Variants of a nanobody against ribosomal protein bL21

Target, large ribosomal subunit protein bL21: MYAIIKDRGKQYKVRAGERHLIDLKANAQIGETVEFHDILVYSDEGGNAAFRAADNKNAKVIAEIEGMKKTAKSMTIKFRRRKESMTRKGHREKYTQIKIKEILLG

Starting nanobody, numbered sequentially along the chain: EVQLLESGGGEVQPGGSLRLSCAASGFTISSYLMSWYRQAPGKQREWVSNISSSGYIGYAESVKGRFTISRDNAKNTLYLQMSSLRAEDTAVYYCARAPQYEPGSPDVWGQGTLVTVKP

Backbone model:
Amino acid sequence: MYAIIKDRGKQYKVRAGERHLIDLKANAQIGETVEFHDILVYSDEGGNAAFRAADNKNAKVIAEIEGMKKTAKSMTIKFRRRKESMTRKGHREKYTQIKIKEILLG
Amino acid sequence: EVQLLESGGGEVQPGGSLRLSCAASGFTISSYLMSWYRQAPGKQREWVSNISSSGYIGYAESVKGRFTISRDNAKNTLYLQMSSLRAEDTAVYYCARAPQYEPGSPDVWGQGTLVTVKP
């Protein structure tokens, strides 16, 4: 069973027990429970049939905050110009790691 | 019309216990993710605990094992049982509700109740 959630303009295909990186949530604390109510699609138990969640306003996905993760942006060994290497130095993308606890349909 | 009202704060000695209550009106508490926050003098408000609409519970590391969140759906009331209190737990405690339509910061806050742990 999976769901496709929409969070802050991005979509995530999730299953209970999976870990996902979502856009950084300000003030997220390790151990905090979060709920996603903006669900686009959910599947049957076996993942074989998909249903529109628009007809099920009670659908939600429960997750736990596991922490913040930094990822490197595209890393390249090949320098095109020295300015590009200096520009890259100023930024790393940050994400919130969540663990999906349950998909509830109502 | 939607309101949260905290109570149960007071003074307590280190190692003591208090139970905070948060009475909700204008909505059904069991349909929302509910949280406790606290704010010590001169510090930013910090998350303490929450309980999801389905009953999943989270705690901040600093209070885990000492605080217990619960709710009574018949009374539409959220609780925080605090034990083994320390001076660092001194703060105004706030009850808060998260919006149903997206995960995020709380959309309803109570007025707060003061907990003072005397050194």

All structures and binding outcomes here are computed predictions, not assay results.

1. With p.Asn50His and p.Pro103Thr installed, the nanobody is predicted to be an inferior binder. In the starting design, Asn50 in CDR2 hydrogen-bonds to the backbone of target Thr33, while Pro103 in CDR3 rests against target Glu35 and Phe36. The candidate has no reliable bound pose, so neither swap can be singled out. The start remains the parent sequence.

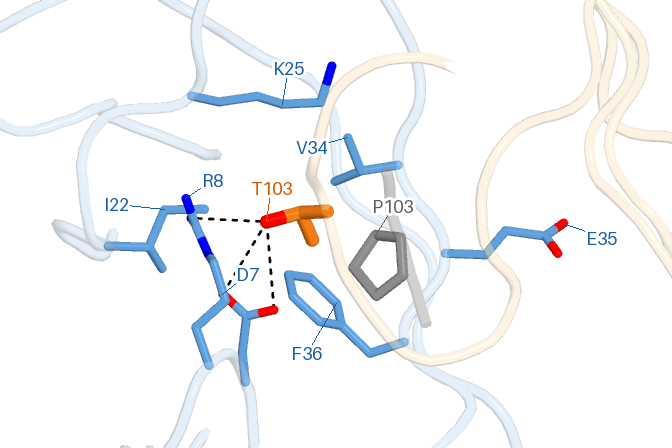
The p.Pro103Thr swap, with the old side chain gray, the new one orange, and target residues including Asp7, Glu35 and Phe36 blue. Throughout, dashed lines are the polar contacts of just the one model drawn; the discussion ignores those that don't recur across predictions.

2. Combining p.Leu33Tyr and p.Tyr56Leu makes predicted binding weaker. The parent's Leu33 in CDR1 lies against target Val34 and Glu35. Its Tyr56 in CDR2 covers target Ile62, Lys101 and Glu102, hydrogen-bonding to the last. Leucine cannot supply that bond, which may contribute, though the candidate's placement is uncertain.

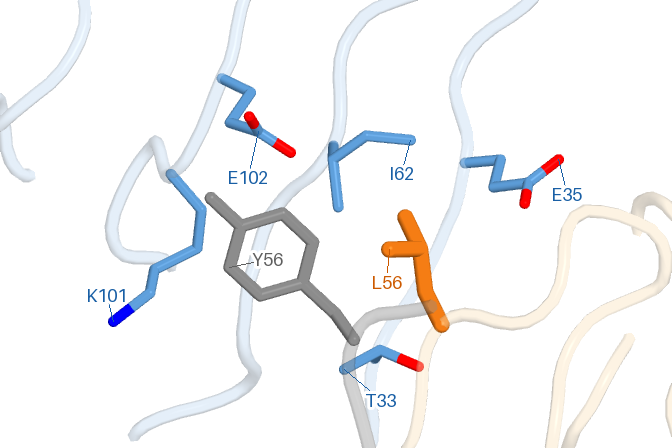
The p.Tyr56Leu swap beside target Ile62, Lys101 and Glu102.

3. By the model's reckoning, the p.Ser54Phe, p.Tyr101Ile candidate is a weaker binder than the parent sequence. Binder Ser54 in CDR2 only grazes target Glu35, Ile62 and Leu104, and binder Tyr101 in CDR3 makes no lasting contact. With no dependable new pose, the contacts don't explain the loss.

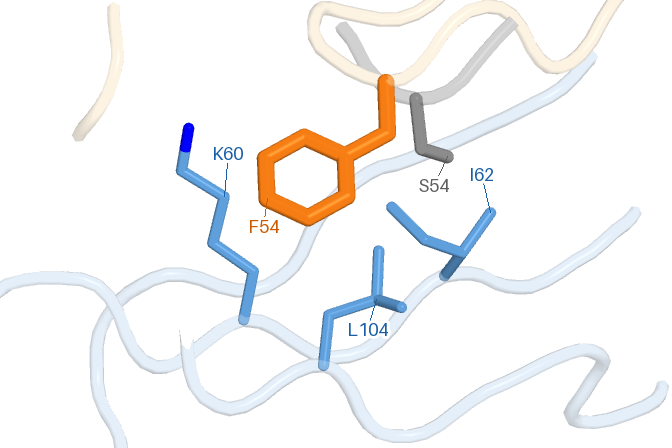
The p.Ser54Phe swap near target Lys60, Ile62 and Leu104.

4. Against the target, the p.Asn50His, p.Ser53Arg candidate is predicted to perform worse than the parent sequence. Binder Ser53 in CDR2 hydrogen-bonds to target Glu35 and Lys60, and its backbone also bonds to Glu35. Arginine may be too long here, but the pose is unresolved and binder Asn50 changes too.

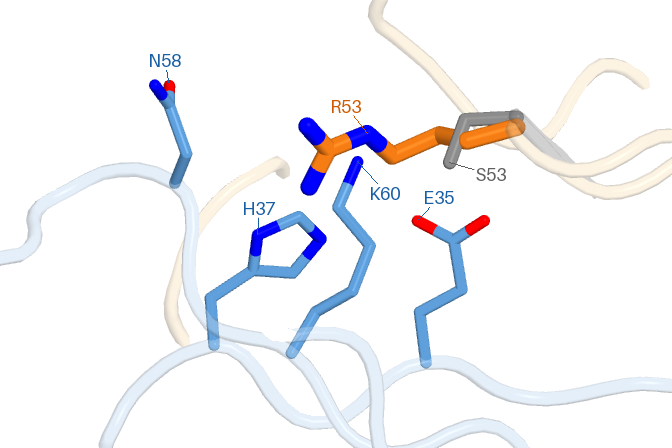
The p.Ser53Arg swap laid onto the parent's pose, with target Glu35, His37 and Lys60.

5. As a result of p.Ser53Trp, computed affinity decreases. This isolates binder position 53. No convincing complex emerges, but the likely problem is that a bulky indole cannot reproduce serine's close hydrogen bonds to target Glu35 and Lys60.

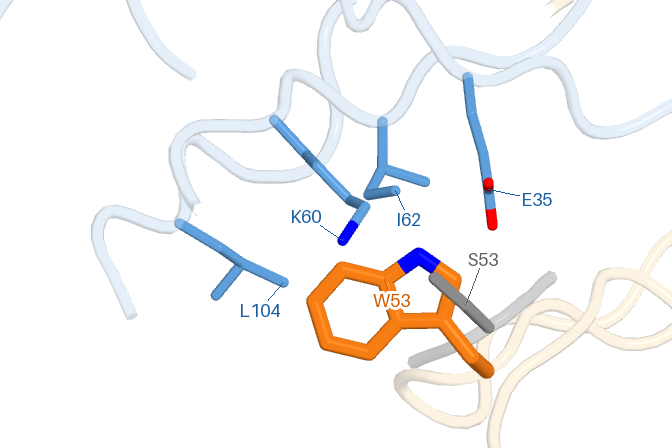
The p.Ser53Trp swap among target Glu35, Lys60, Ile62 and Leu104.

6. Consider p.Asn50His with p.Ser53Lys: relative to the parent sequence, predicted affinity is lowered. The side chains that bond to target Thr33, Glu35 and Lys60 are replaced together, and the nanobody cannot be placed reliably. Lysine could in principle pair with Glu35, but it is long and shares the charge of Lys60.

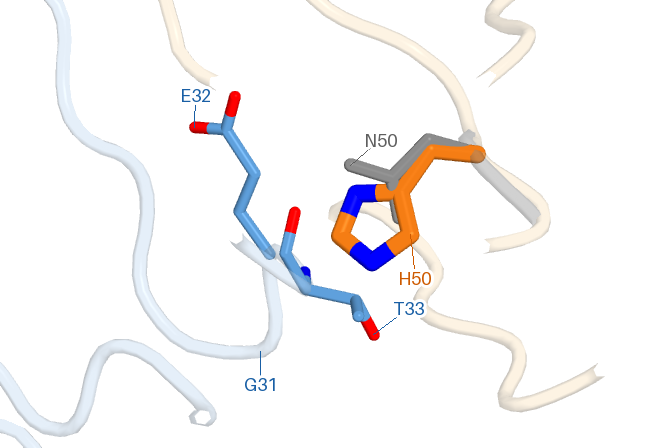
The p.Asn50His swap overlaid on the parent's pose, with target Gly31, Glu32 and Thr33.

7. With p.Ser54Leu and p.Pro103Thr installed, the nanobody is expected to be a superior binder. Its Leu54 reaches target Lys60, Ile62, Glu102 and Leu104, and its Ser52 gains contact with Ile62. Binder Thr103 still meets target Phe36 and adds side-chain and backbone hydrogen bonds to target Asp7, which proline has no donor to make. Either swap could be responsible, and both enter the parent sequence.

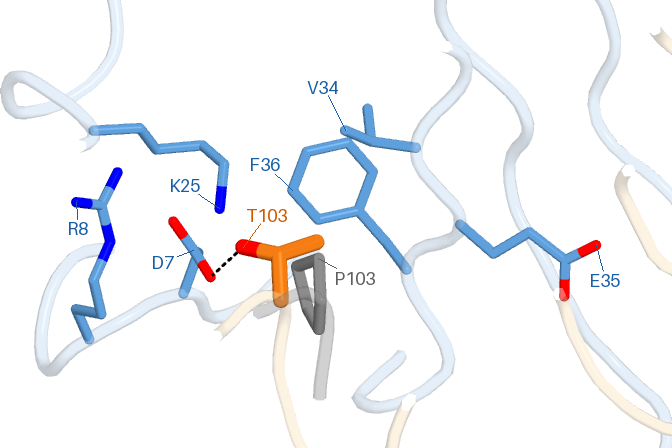
The p.Pro103Thr swap near target Asp7, Glu35 and Phe36.

8. Together, p.Gln100His and p.Thr103Trp make modelled binding stronger. In CDR3, His100 lies against target His37, as glutamine does. Binder Trp103 keeps a hydrogen bond to target Asp7, adds a backbone bond to target Lys25, and spreads across target Ile22, Lys25, Ala28, Val34, Phe36 and Ile65. Filling this largely hydrophobic patch is a plausible explanation, though the swaps aren't tested separately. Both carry forward.

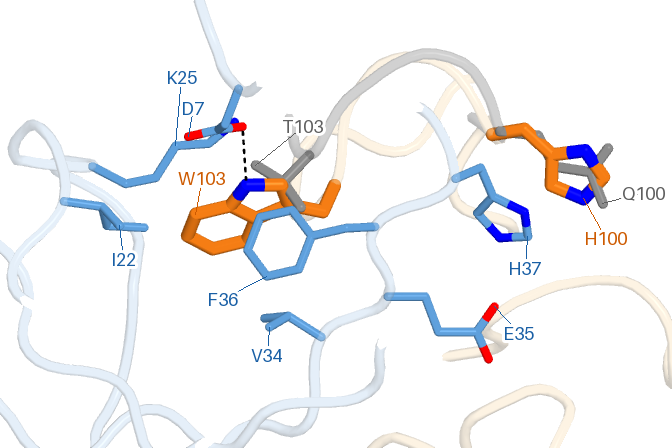
The p.Thr103Trp and p.Gln100His swaps with target Asp7, Ile22, Lys25, Phe36 and His37.

9. By the model's reckoning, the p.Asn50Ser, p.Tyr56Trp candidate binds far more weakly than the parent sequence. Serine may be too short to reach the backbone of target Thr33, and tryptophan lacks the hydroxyl that tyrosine offers target Glu102. Without a trustworthy pose, both remain guesses.

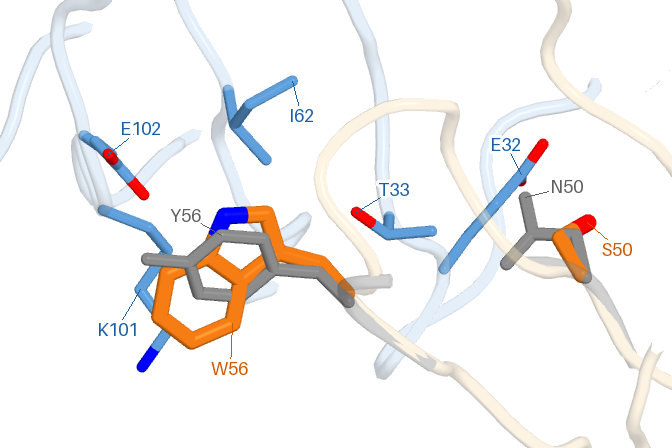
The p.Tyr56Trp and p.Asn50Ser swaps laid onto the parent's pose, with target Thr33, Ile62 and Glu102.

10. The p.Ser53Lys, p.Trp103Thr candidate is predicted to perform far worse against the target than the parent sequence. It gives up both the serine that bonds to target Glu35 and Lys60 and the broad tryptophan surface around target Phe36. No clear binding mode remains to show how the cost divides.

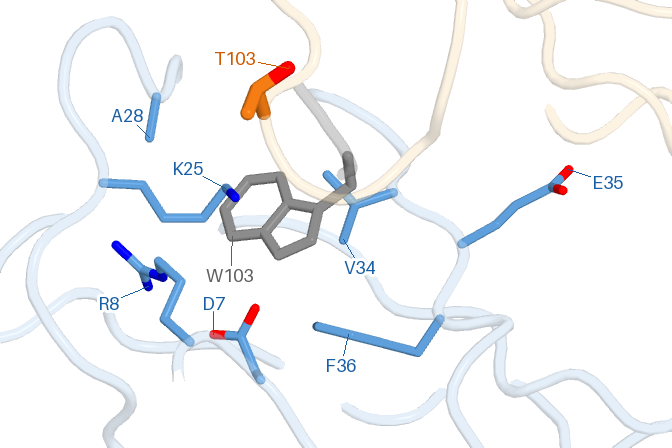
The p.Trp103Thr swap near target Asp7, Lys25, Val34 and Phe36.

11. After p.Ser31Lys and p.Ser105Glu, computed affinity roughly holds. In CDR1, Ser31 brushes target His37, while lysine finds no regular partner. In CDR3, Ser105 hydrogen-bonds to target Lys25, while glutamate merely skims target Asn27 and forms no salt bridge. Neither serine appears essential, and the parent sequence stays.

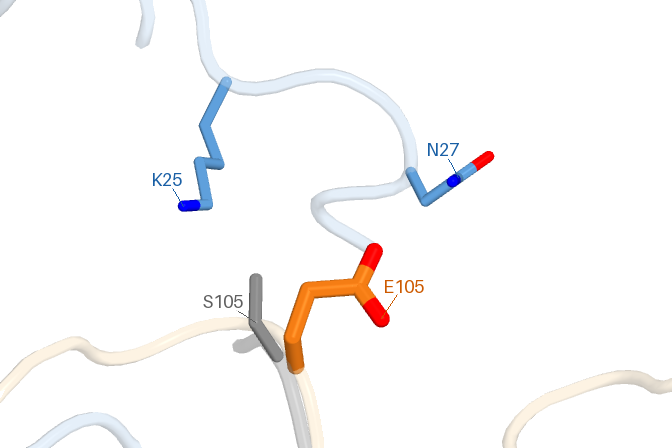
The p.Ser105Glu swap beside target Lys25 and Asn27.

12. Consider p.Tyr56Asn with p.Gly58Asn: predicted affinity falls far below that of the parent sequence. Asparagine lacks the ring that covers target Ile62 and Lys101. Gly58 in CDR2 lightly touches target Gly31 and Thr33, so a side chain there might crowd the strand, although the candidate's geometry is too uncertain to tell.

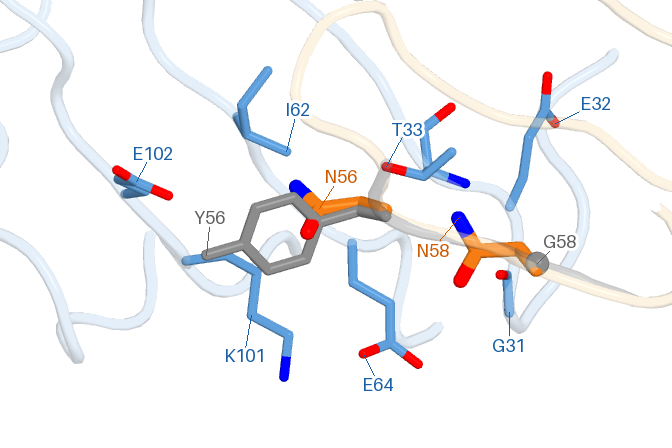
The p.Tyr56Asn and p.Gly58Asn swaps overlaid on the parent's pose, with target Gly31, Thr33, Ile62 and Glu102.

13. With p.Leu54Ser installed, the nanobody is predicted to be about an equivalent binder. Leucine's packing against target Lys60, Ile62 and Leu104 gives way to glancing contacts, and binder Ser105 loses its bond to target Lys25. Leucine therefore seems to add little net benefit in this background, though the parent sequence keeps it.

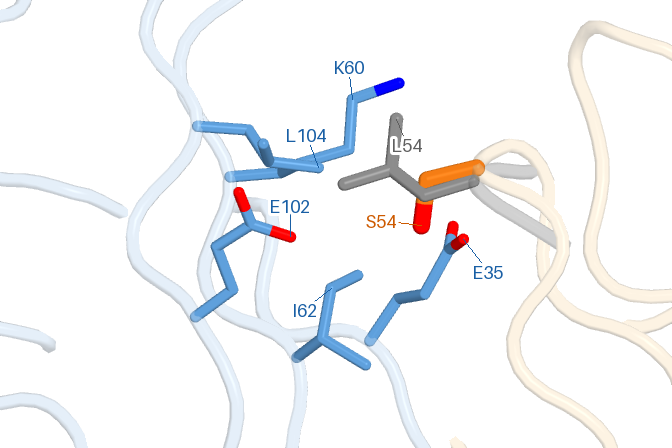
The p.Leu54Ser swap near target Lys60, Ile62 and Leu104.

14. Pairing p.Asn50Met with p.Tyr59Asn makes modelled binding much weaker. Methionine cannot replace asparagine's hydrogen bond to the backbone of target Thr33, whereas Tyr59 in CDR2 only grazes target Ile30 and Gly31. That makes position 50 a suspect, but a double swap with no settled pose cannot confirm it.

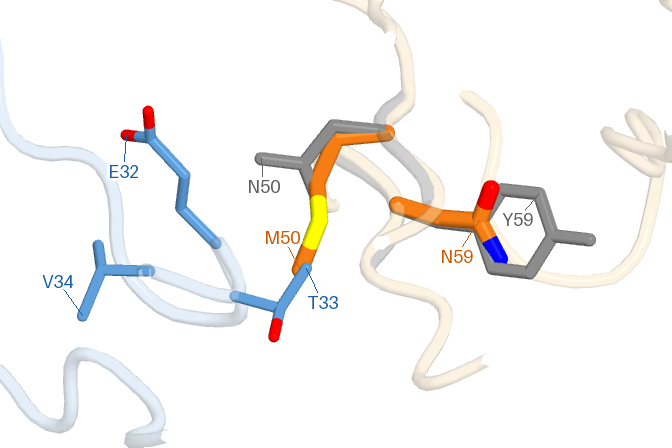
The p.Asn50Met and p.Tyr59Asn swaps laid onto the parent's pose, with target Glu32, Thr33 and Val34.

15. By the model's reckoning, the p.Leu54Val candidate is a stronger binder than the parent sequence. Valine retains the contacts with target Ile62 and Leu104 and drops the one with target Lys60. It may offer hydrophobic contact that serine lacks while fitting more neatly than the longer, more flexible leucine. Val54 joins the parent sequence.

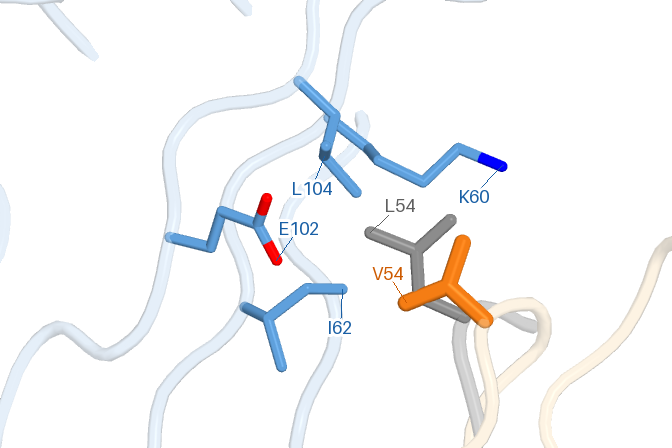
The p.Leu54Val swap beside target Lys60, Ile62 and Leu104.

16. Against the target, the p.Ser52Gly, p.Gly58Ile candidate is expected to perform far worse than the parent sequence. In CDR2, glycine removes a side chain that rests on target Glu35, while isoleucine adds bulk near target Gly31 and Thr33. Either could disturb the fit, and no reliable pose distinguishes them.

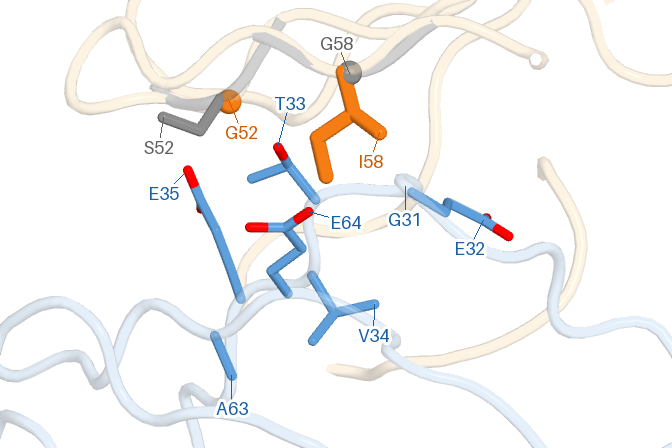
The p.Gly58Ile and p.Ser52Gly swaps overlaid on the parent's pose, with target Gly31, Thr33 and Glu35.

17. As a result of p.Ser53Trp, now in the current parent sequence, predicted affinity decreases sharply. As in candidate 5, replacing the serine that bonds to target Glu35 and Lys60 leaves no credible complex. The gains elsewhere apparently cannot compensate.

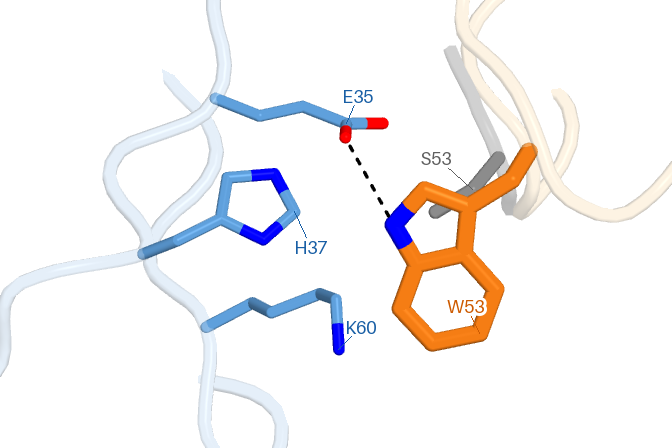
The p.Ser53Trp swap near target Glu35, His37 and Lys60.

18. Consider p.Tyr56Met: relative to the parent sequence, computed affinity is greatly lowered. Methionine still lies against target Ile62, Lys101 and Glu102, but the hydrogen bond to Glu102 is gone. Touching the same residues seems insufficient, which suggests that tyrosine's hydroxyl, its rigid ring, or both matter.

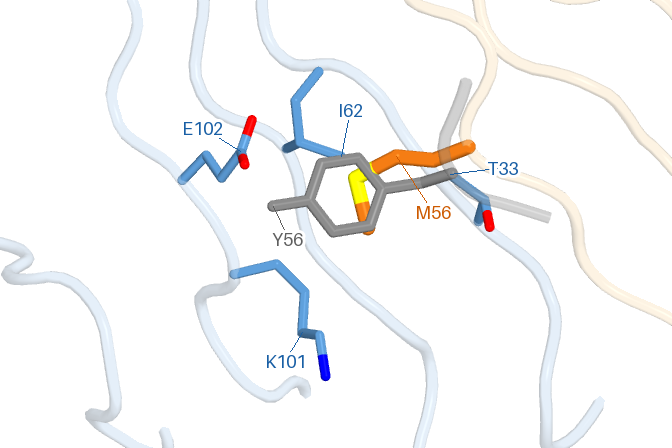
The p.Tyr56Met swap beside target Ile62, Lys101 and Glu102.

19. With p.Ser53Tyr and p.Tyr56Asp installed, the nanobody is predicted to be a far inferior binder. Tyrosine brings bulk where serine bonds to target Glu35 and Lys60, and aspartate trades an aromatic ring for negative charge near target Glu102. Crowding and repulsion are both plausible, but the binding mode is undetermined.

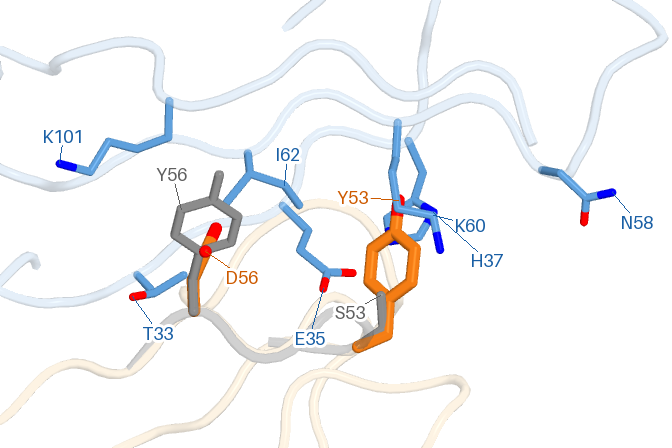
The p.Tyr56Asp and p.Ser53Tyr swaps laid onto the parent's pose, with target Glu35, Lys60, Ile62 and Lys101.

The highest-ranked design is candidate 15, which differs from the start by p.Ser54Val, p.Gln100His and p.Pro103Trp. Its predicted binding is far better than the start's, with moderate confidence in the modelled interface.

Its sequence: EVQLLESGGGEVQPGGSLRLSCAASGFTISSYLMSWYRQAPGKQREWVSNISSVGYIGYAESVKGRFTISRDNAKNTLYLQMSSLRAEDTAVYYCARAPHYEWGSPDVWGQGTLVTVKP

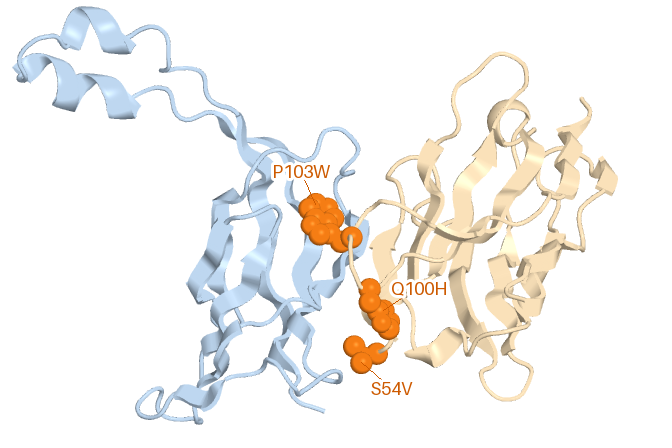
The whole final complex, with the target pale blue, the binder pale orange, and binder Val54, His100 and Trp103 as orange spheres.

So what does this target want? The predictions favor a CDR2 with close polar contacts to the target's strands: Asn50 to the backbone of target Thr33, a small Ser53 to target Glu35 and Lys60, and an aromatic Tyr56 that covers target Ile62 and Lys101 while bonding to target Glu102. Single swaps support positions 53 and 56, whereas the case for Asn50 rests on paired swaps. At binder position 54, compact valine against target Ile62 and Leu104 is preferred to leucine, which ranks about level with serine.

In CDR3, the predictions favor a large aromatic Trp103, spanning the patch around target Ile22, Val34, Phe36 and Ile65 and bonding to target Asp7, together with His100 against target His37. In the final model, the binder's own Glu102 also forms a salt bridge with target Lys25, and its Gly104 backbone bonds to target Asn27. Binder Leu33 and framework Trp47 supply further packing, the first along target Thr33 to Glu35 and the second on target Gln29, Gly31 and Glu32.

The predictions argue against bulk at binder position 53 and against giving up Tyr56. Replacing Asn50 or adding a side chain at Gly58 also looks best avoided, though that evidence is less direct.